Biochemist: An isoleucine on a surface helix marks this site on our target, a response regulator from Methylobacteriaceae. The binder is a 71-residue minibinder.

The target sequence is: MSYRPPLPKGTIGVLVVEDETLLLMETADAFAAAGTAVFEARHADEAMIILAGRDDISVVVTDLDMPAGQVSGRQLVDTILARWPEIGVVISSGAPTGQGGLLSERIRFVHKPCRPDDLVNAAFAIVSHLTGSF

The starting binder is: PPPTPEDYRTVEQNMEAFVRILANNGIPFDRFGPEPFLAFAGDDPVVRRLMREAWPEVRRRYDAEVARRRQ

Predicted starting complex, target first:
């Protein structure tokens, strides 16, 4: 079967969006080792299709510094916040952000350089807050 | 203006990419209409028109790709 069935109940779905192949693999491996179901996208455009096509993704981990395709990383984040109110966002960036690590119910910033475990911890913190679990 | 050969190559690439995204991520073809596919055209009205005309072919390619992966 070429499609992926719905996730088992209680499984956290994580979409990792990263244009660098090795970093994508390392980050996805870290999330898989943490027990999440991992979806991968190399472009914001691809991420948008995956988000529109699945209803079991709980958090998106995205690199804000991705080269622009049709959709920039910033546009991806803005769209997620507007269209998918249940989905949390972990943002990694090497550039200064206006909030400098501001935490909200749905957003956490992780400053580069960072380890994959830092992203995992940030994602679980969001999911724990949004669901009252973890 | 009339489509160029490059426009047709772009449509071909977008069909392949869209089918691959759906199949790789277990997304049924009927999950949504053509608009997510048409967005790949960006602001290009010629490519968008060609992609809209190609939508039934995208369905056929998706079905073939799913069948191929079952082998």
């Amino acid at each position: 079967m070429s499609y992926r069935p719905p996730l088992p109940k209680g499984t956290i779905g994580v979409l990792v969006v990263e244009d660098e192949t090795l970093l994508l693999m390392e980050t996805a491996d870290a999330f898989a080792a943490a027990g999440t179901a991992v979806f991968e996208a190399r472009h914001a455009d691809e991420a948008m299709i995956i988000l529109a096509g699945r209803d079991d993704i709980s958090v998106v981990v995205t690199d804000l510094d991705m080269p622009a395709g049709q959709v920039s990383g910033r546009q991806l984040v803005d769209t997620i916040l507007a269209r998918w109110p249940e989905i949390g966002v972990v943002i990694s960036s090497g550039a200064p952000t206006g909030q400098g690590g501001l935490l909200s119910e749905r957003i956490r910033f992780v400053h580069k350089p960072c380890r994959p475990d830092d992203l995992v911890n940030a994602a679980f913190a969001i999911v724990s807050h949004l669901t009252g679990s973890f | 203006p009339p489509p160029t050969p490059e426009d047709y190559r772009t449509v071909e690439q977008n069909m392949e990419a869209f089918v691959r995204i759906l199949a790789n991520n277990g997304i049924p073809f009927d999950r949504f209409g053509p608009e997510p596919f048409l967005a790949f055209a960006g602001d290009d009205p010629v490519v968008r028109r060609l992609m809209r005309e190609a939508w039934p072919e995208v369905r056929r390619r998706y079905d073939a790709e799913v069948a191929r992966r079952r082998q």

How do they meet?

Structural biologist: Every structure and binding outcome here is computed rather than measured. That isoleucine is target I49, touched by binder F18, I21 and F40. Binder N25, on the first helix, lies against target I50, while I27, R31 and F32, in the following loop, gather around target G53. Each mutant is compared with the parent sequence, meaning the best design so far.

Biochemist: Binder F32 rests on target A52 and G53, while R70, in the third helix, has no steady partner. Does F32R+R70G make a better binder?

Structural biologist: No, it is predicted to make a worse one, with no reliable placement on the target. Arginine may be too polar for that small patch, or glycine may loosen the helix; the two effects cannot be separated.

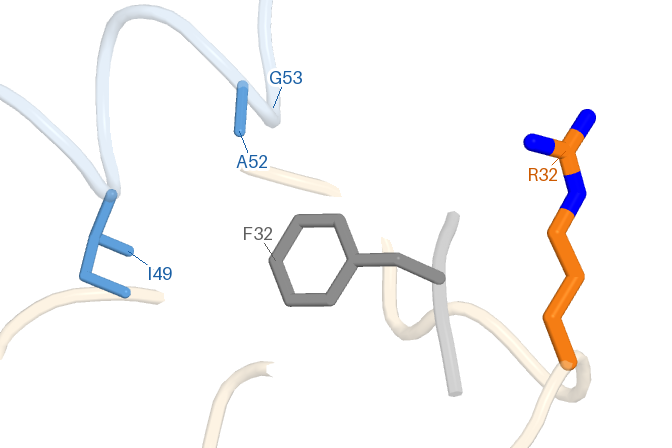
F32R laid onto the parent's pose beside target I49, A52 and G53, with the old side chain gray, the new one orange and target residues blue. These views use one predicted model apiece and draw its polar contacts as dashes; the description keeps to bonds found in a majority of the models.

Biochemist: In the binder's second helix, P36 grazes target I49, and F40 leans on it while hydrogen bonding through its backbone to target Q70. Does P36D+F40L help or harm binding?

Structural biologist: It helps, by prediction, and becomes the parent sequence. L40 keeps I49 but loses the Q70 bond, and D36 has no stable contact. Binder R20 gains a salt bridge to target E46, and I27 reaches target R54. The binder may seat better, though neither replacement can take sole credit.

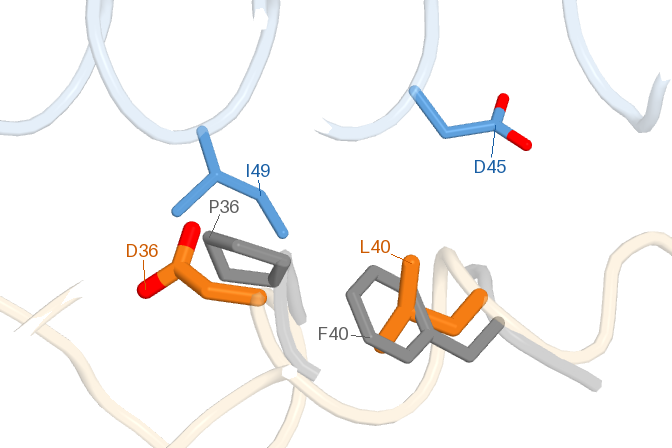
P36D+F40L with target D45 and I49.

Biochemist: Binder I27 now touches target G53 and R54. Is the I27Q version better than the parent sequence?

Structural biologist: No, it is modelled as a far poorer binder, without a dependable bound arrangement. Glycine leaves the target backbone exposed, and a polar amide probably covers it less well than isoleucine.

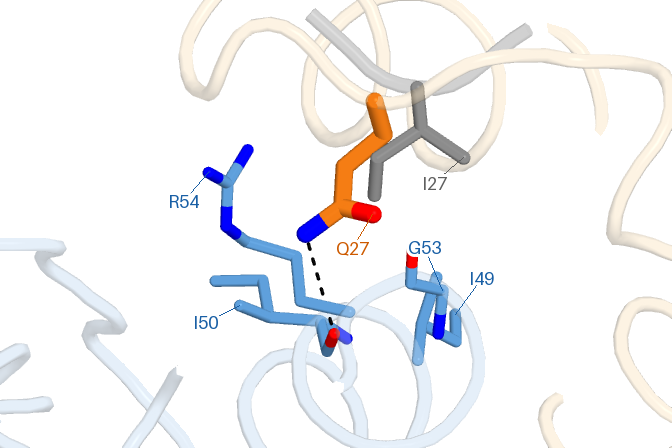
I27Q with target I49, I50, G53 and R54.

Biochemist: Binder N25 contacts target I50, and its backbone hydrogen bonds to target R54. Does N25F gain or lose affinity?

Structural biologist: It loses a great deal of predicted affinity. No trustworthy complex emerges, so I can only infer that the ring fits poorly where the compact amide sits.

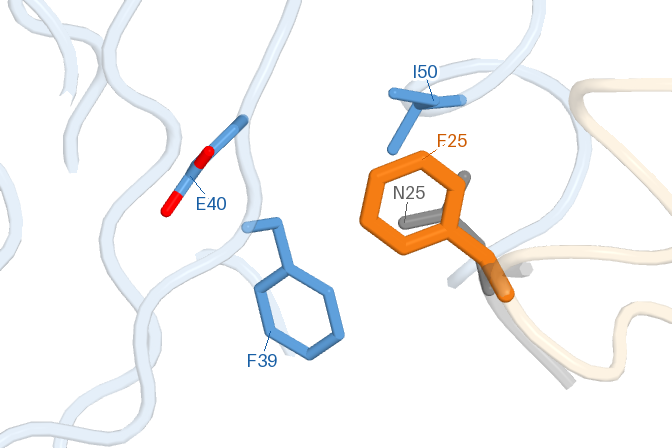
N25F with target F39, E40 and I50.

Biochemist: Back at binder I27, over target G53 and R54: gain, loss or no change from I27D?

Structural biologist: A large computed loss, and the binder's position becomes uncertain. Aspartate offers little nonpolar surface, and removing water from its charge is probably costly, even with target R54 nearby.

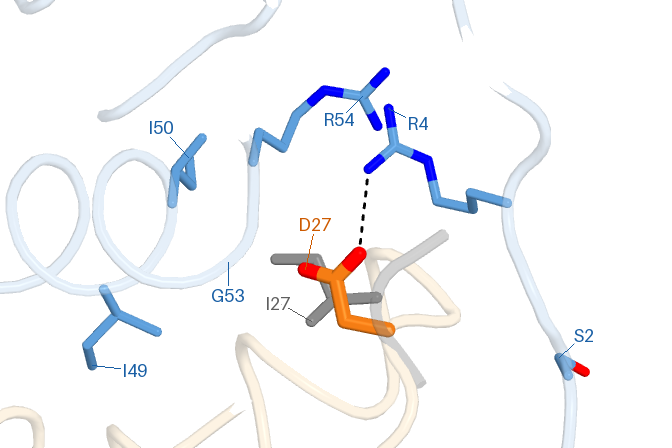
I27D with target residues including I49, I50, G53 and R54.

Biochemist: Binder L40 sits against target I49. Is L40Q a favourable replacement?

Structural biologist: No, the prediction is unfavourable. Q40 only brushes I49, although binder N25 picks up target F39. The likely cost is weaker hydrophobic packing on the isoleucine.

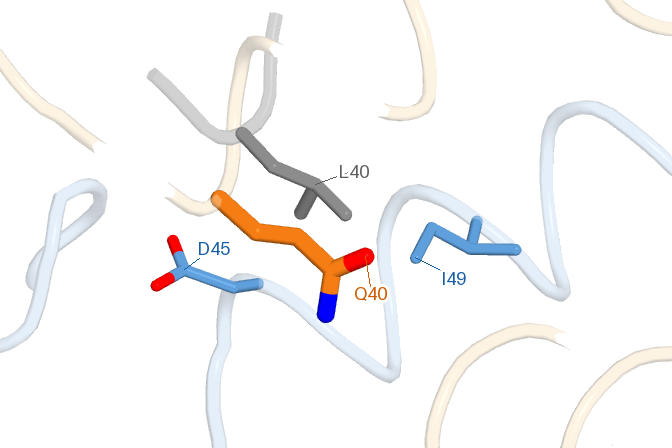
L40Q with target D45 and I49.

Biochemist: Binder R20 pairs with target E46, and N25 meets target I50 and R54. Does R20I+N25S improve the binder?

Structural biologist: No, it comes out far worse in the modelling, with no convincing docked structure. Isoleucine cannot form the salt bridge, and serine may be too short to pack on I50. Either or both could be responsible.

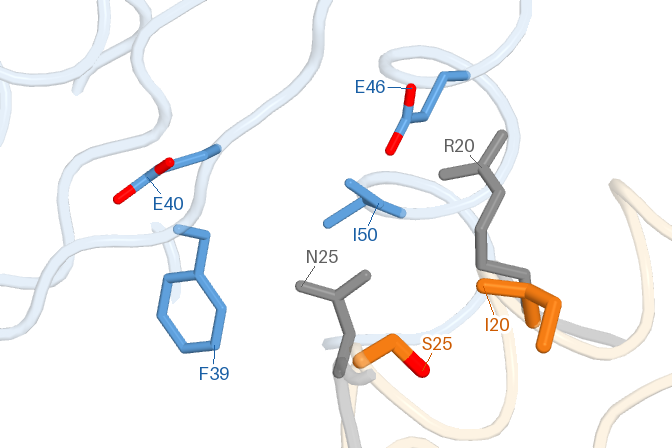
R20I+N25S laid onto the parent's pose, with target F39, E40, E46 and I50.

Biochemist: Tell me plainly whether I27M, at the binder's contact with target G53 and R54, helps or harms.

Structural biologist: It harms predicted binding severely, leaving no clear binding mode. Methionine is nonpolar too, so greasiness alone seems insufficient. Isoleucine's compact, branched shape probably matters.

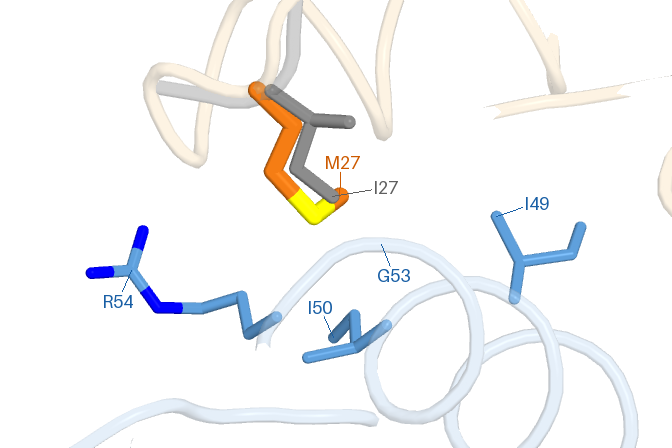
I27M with target I49, I50, G53 and R54.

Biochemist: With asparagine replacing that same isoleucine over target G53 and R54, does I27N bind better than the parent sequence?

Structural biologist: No, it is expected to bind far more poorly, and its contacts cannot be assigned reliably. Asparagine is similar in size, but presumably lacks both the shape and the hydrophobic surface needed.

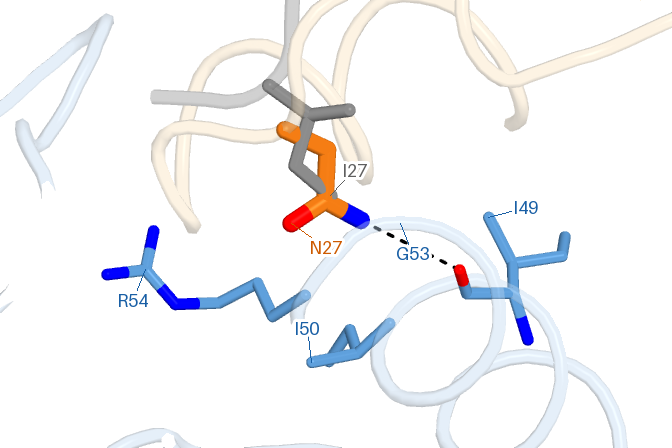
I27N with target I49, I50, G53 and R54.

Biochemist: In the parent sequence, binder R20 bridges to target E46 and R70 touches target M1. Does R20H+R70V gain or lose affinity?

Structural biologist: It loses predicted affinity. Neither new residue holds a steady contact. Histidine is shorter than arginine and mostly neutral, and valine has little reach, which may explain the lost contacts without telling us which matters.

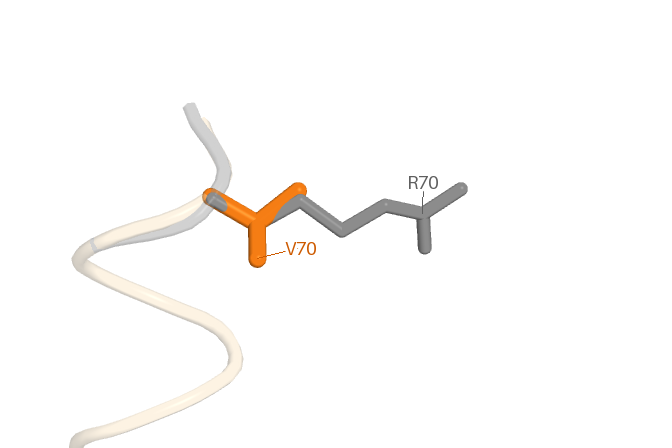
R70V, with the old binder laid onto the new pose and no target residue close enough to draw.

Biochemist: Binder V66, in the third helix, touches target S2. Gain, loss or no change from V66Y?

Structural biologist: A modelled loss. Y66 lies against target M1 instead, and the bridge from binder R20 to target E46 disappears. The larger ring may nudge the binder, though contacts with a chain end are weak evidence.

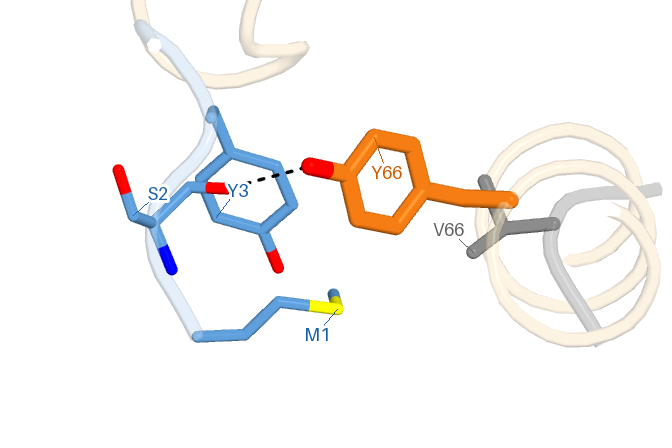
V66Y with target M1, S2 and Y3.

Biochemist: Is N25L favourable, where the binder's asparagine meets target I50 and R54?

Structural biologist: No, it is strongly unfavourable in the prediction, which cannot place the binder with confidence. Leucine roughly resembles asparagine in outline, suggesting that the amide's polarity or exact geometry matters.

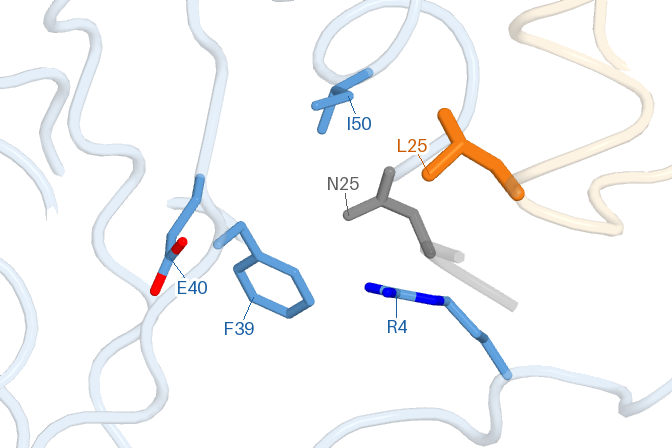
N25L with target R4, F39, E40 and I50.

Biochemist: Binder F32 currently covers target I49, A52 and G53. Does F32L make a better binder?

Structural biologist: Yes, a far better one by prediction, and it becomes the parent sequence. L32 keeps A52 and G53 but gives up I49, and binder R20 loses its bridge to target E46, so that bridge appears dispensable. The contacts alone don't explain the gain; perhaps leucine lets the loop settle more comfortably.

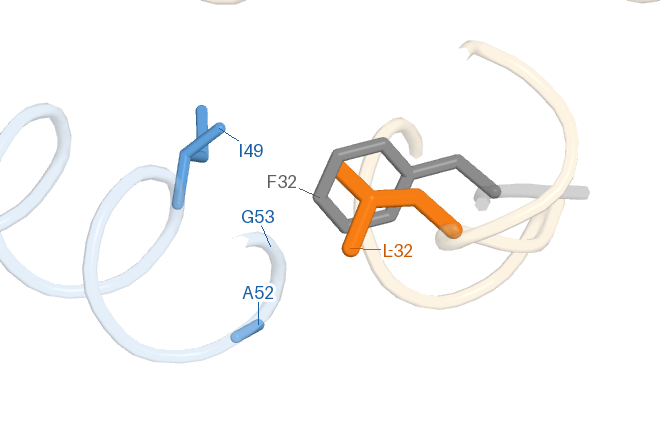
F32L with target I49, A52 and G53.

Biochemist: Binder Y8, in the first helix, and D30, in the loop, have no lasting target contacts. Does Y8R+D30E help or harm?

Structural biologist: Neither, really: computed binding is about the same, so the parent sequence stays. Neither new side chain engages the target, which probably explains it. Binder R31 stops packing against target G53, at no evident cost.

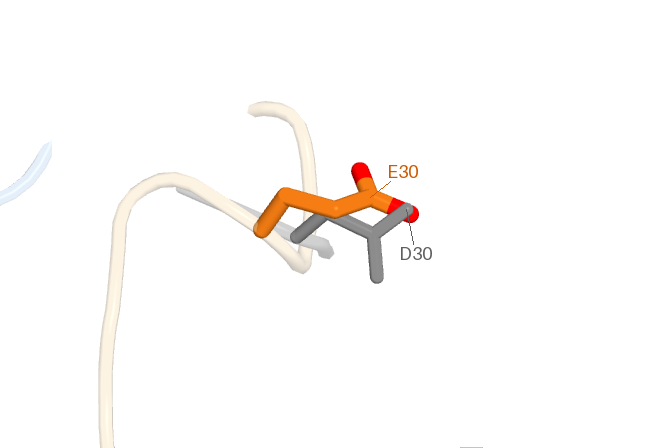
D30E, with no target residue close enough to draw.

Biochemist: With L32 in place, binder N25 still meets target I50 and R54. Is the N25L mutant better than this parent sequence?

Structural biologist: No, it is again predicted to be far poorer, with no credible complex. The preference for asparagine seems to hold with either phenylalanine or leucine at binder position 32.

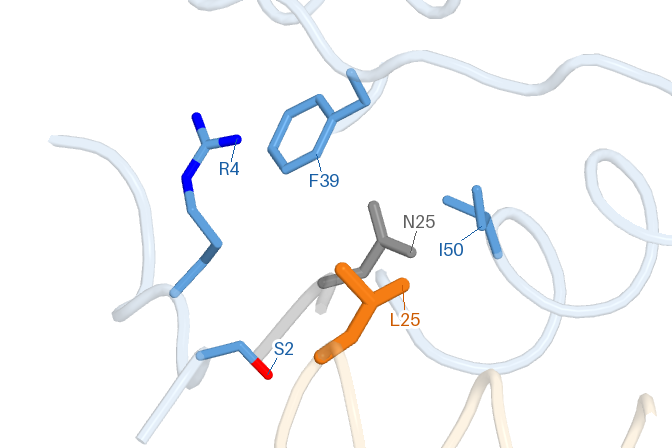
N25L with target S2, R4, F39 and I50.

Biochemist: Binder I27 likewise still rests on target G53 and R54. Does I27M gain or lose affinity in this background?

Structural biologist: It loses heavily in modelled affinity, and the docking is again unresolved. A flexible, unbranched chain apparently cannot reproduce isoleucine's fit.

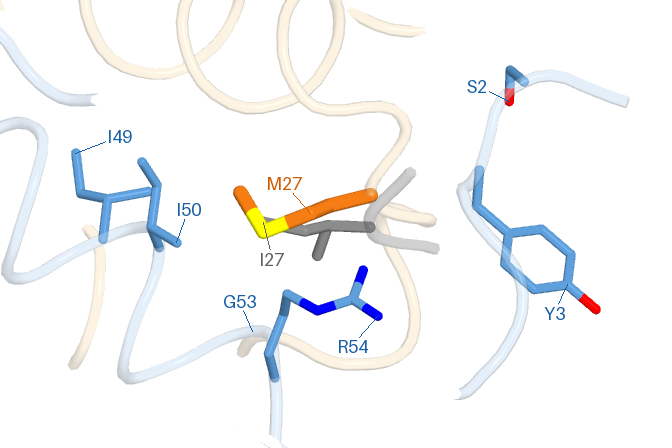
I27M with target residues including I49, I50, G53 and R54.

Biochemist: Binder R31 lies against target G53 and hydrogen bonds to its backbone. Gain, loss or no change from R31P?

Structural biologist: A large predicted loss, with no well-defined bound position. Proline cannot donate a hydrogen bond and restricts the backbone, so it may both remove that link and distort the loop carrying I27 and L32.

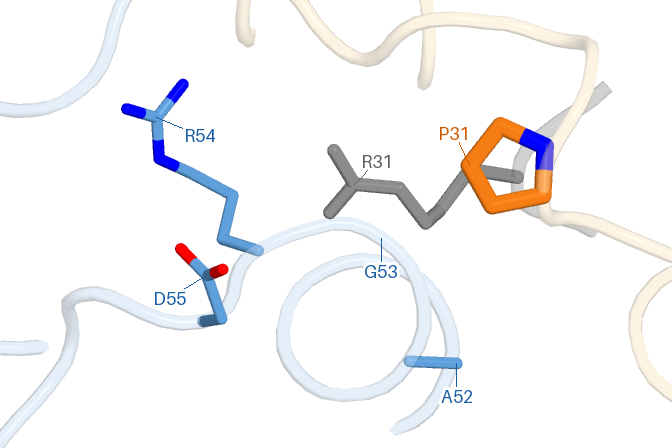
R31P with target A52, G53, R54 and D55.

Biochemist: Binder L40 now contacts target D45 and I49. Is L40W favourable?

Structural biologist: No, it is computed to be unfavourable. W40 touches the same residues, but binder L32 loses target G53. The bulky ring may shift the binder enough to disturb the loop's packing.

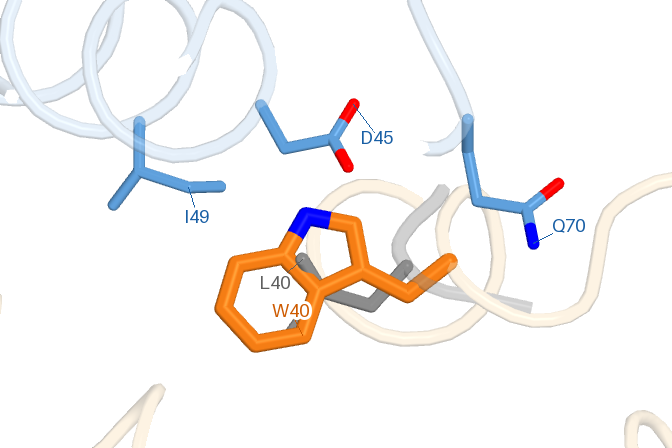
L40W with target D45, I49 and Q70.

Biochemist: Binder A39, in the second helix, has no consistent contact with the target. Does A39I make a better binder?

Structural biologist: Yes, it does in the prediction, and it is carried forward. I39 reaches target D45 and M48. The larger side chain probably extends the packing beside L40 onto surface that alanine cannot reach.

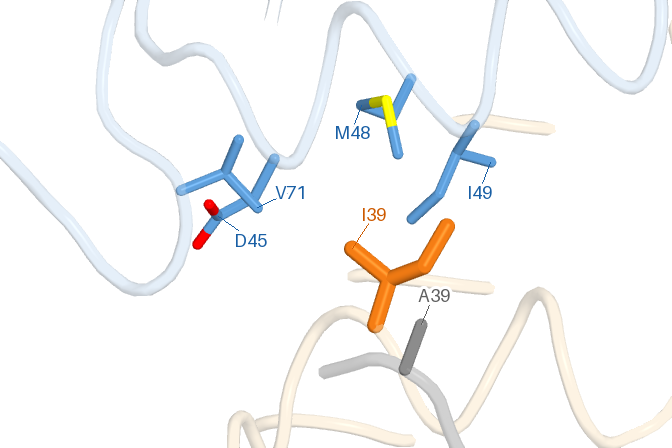
A39I with target D45, M48, I49 and V71.

Biochemist: Which design is best overall?

Structural biologist: The one carrying F32L+P36D+A39I+F40L. It is predicted to bind far better than the start, and its interface is modelled with confidence.

Its sequence is: PPPTPEDYRTVEQNMEAFVRILANNGIPFDRLGPEDFLILAGDDPVVRRLMREAWPEVRRRYDAEVARRRQ

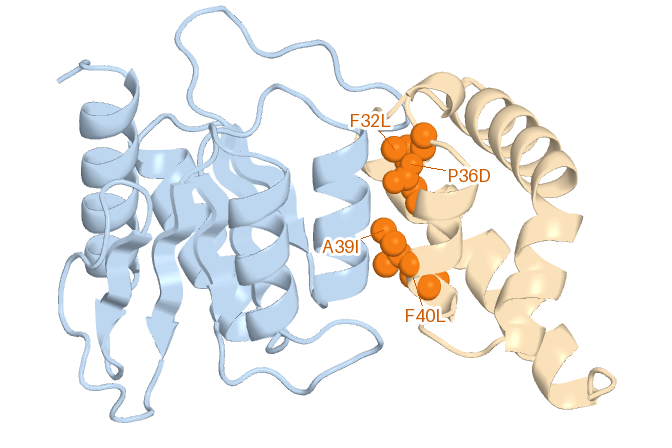
The whole final complex, with the target pale blue, the binder pale orange and side chains that differ from the start as orange spheres.

Biochemist: What does this target want from a binder?

Structural biologist: The predictions favour closely fitted nonpolar side chains along the target helix from D45 to G53. Binder F18, I21 and L40 cover target I49, although F18 and I21 are never varied. At binder position 40, leucine does better than polar glutamine or bulky tryptophan, and isoleucine at 39 adds packing on target D45 and M48.

Around target A52, G53 and R54, they favour a binder loop with isoleucine at 27, leucine rather than phenylalanine at 32, and R31 hydrogen bonding to the target backbone. Just before the loop, they favour asparagine at 25, against target I50.

Salt bridges are less clearly useful. Binder D36 pairs with target R83 in the final model, but its contribution is never isolated, and predicted binding can improve while the bridge to target E46 is lost.

The replacements most worth avoiding, by these predictions, are polar residues or methionine at binder position 27, leucine or phenylalanine at 25, and proline at 31. Serine at 25 and arginine at 32 are also suspect, though each appears only alongside another replacement.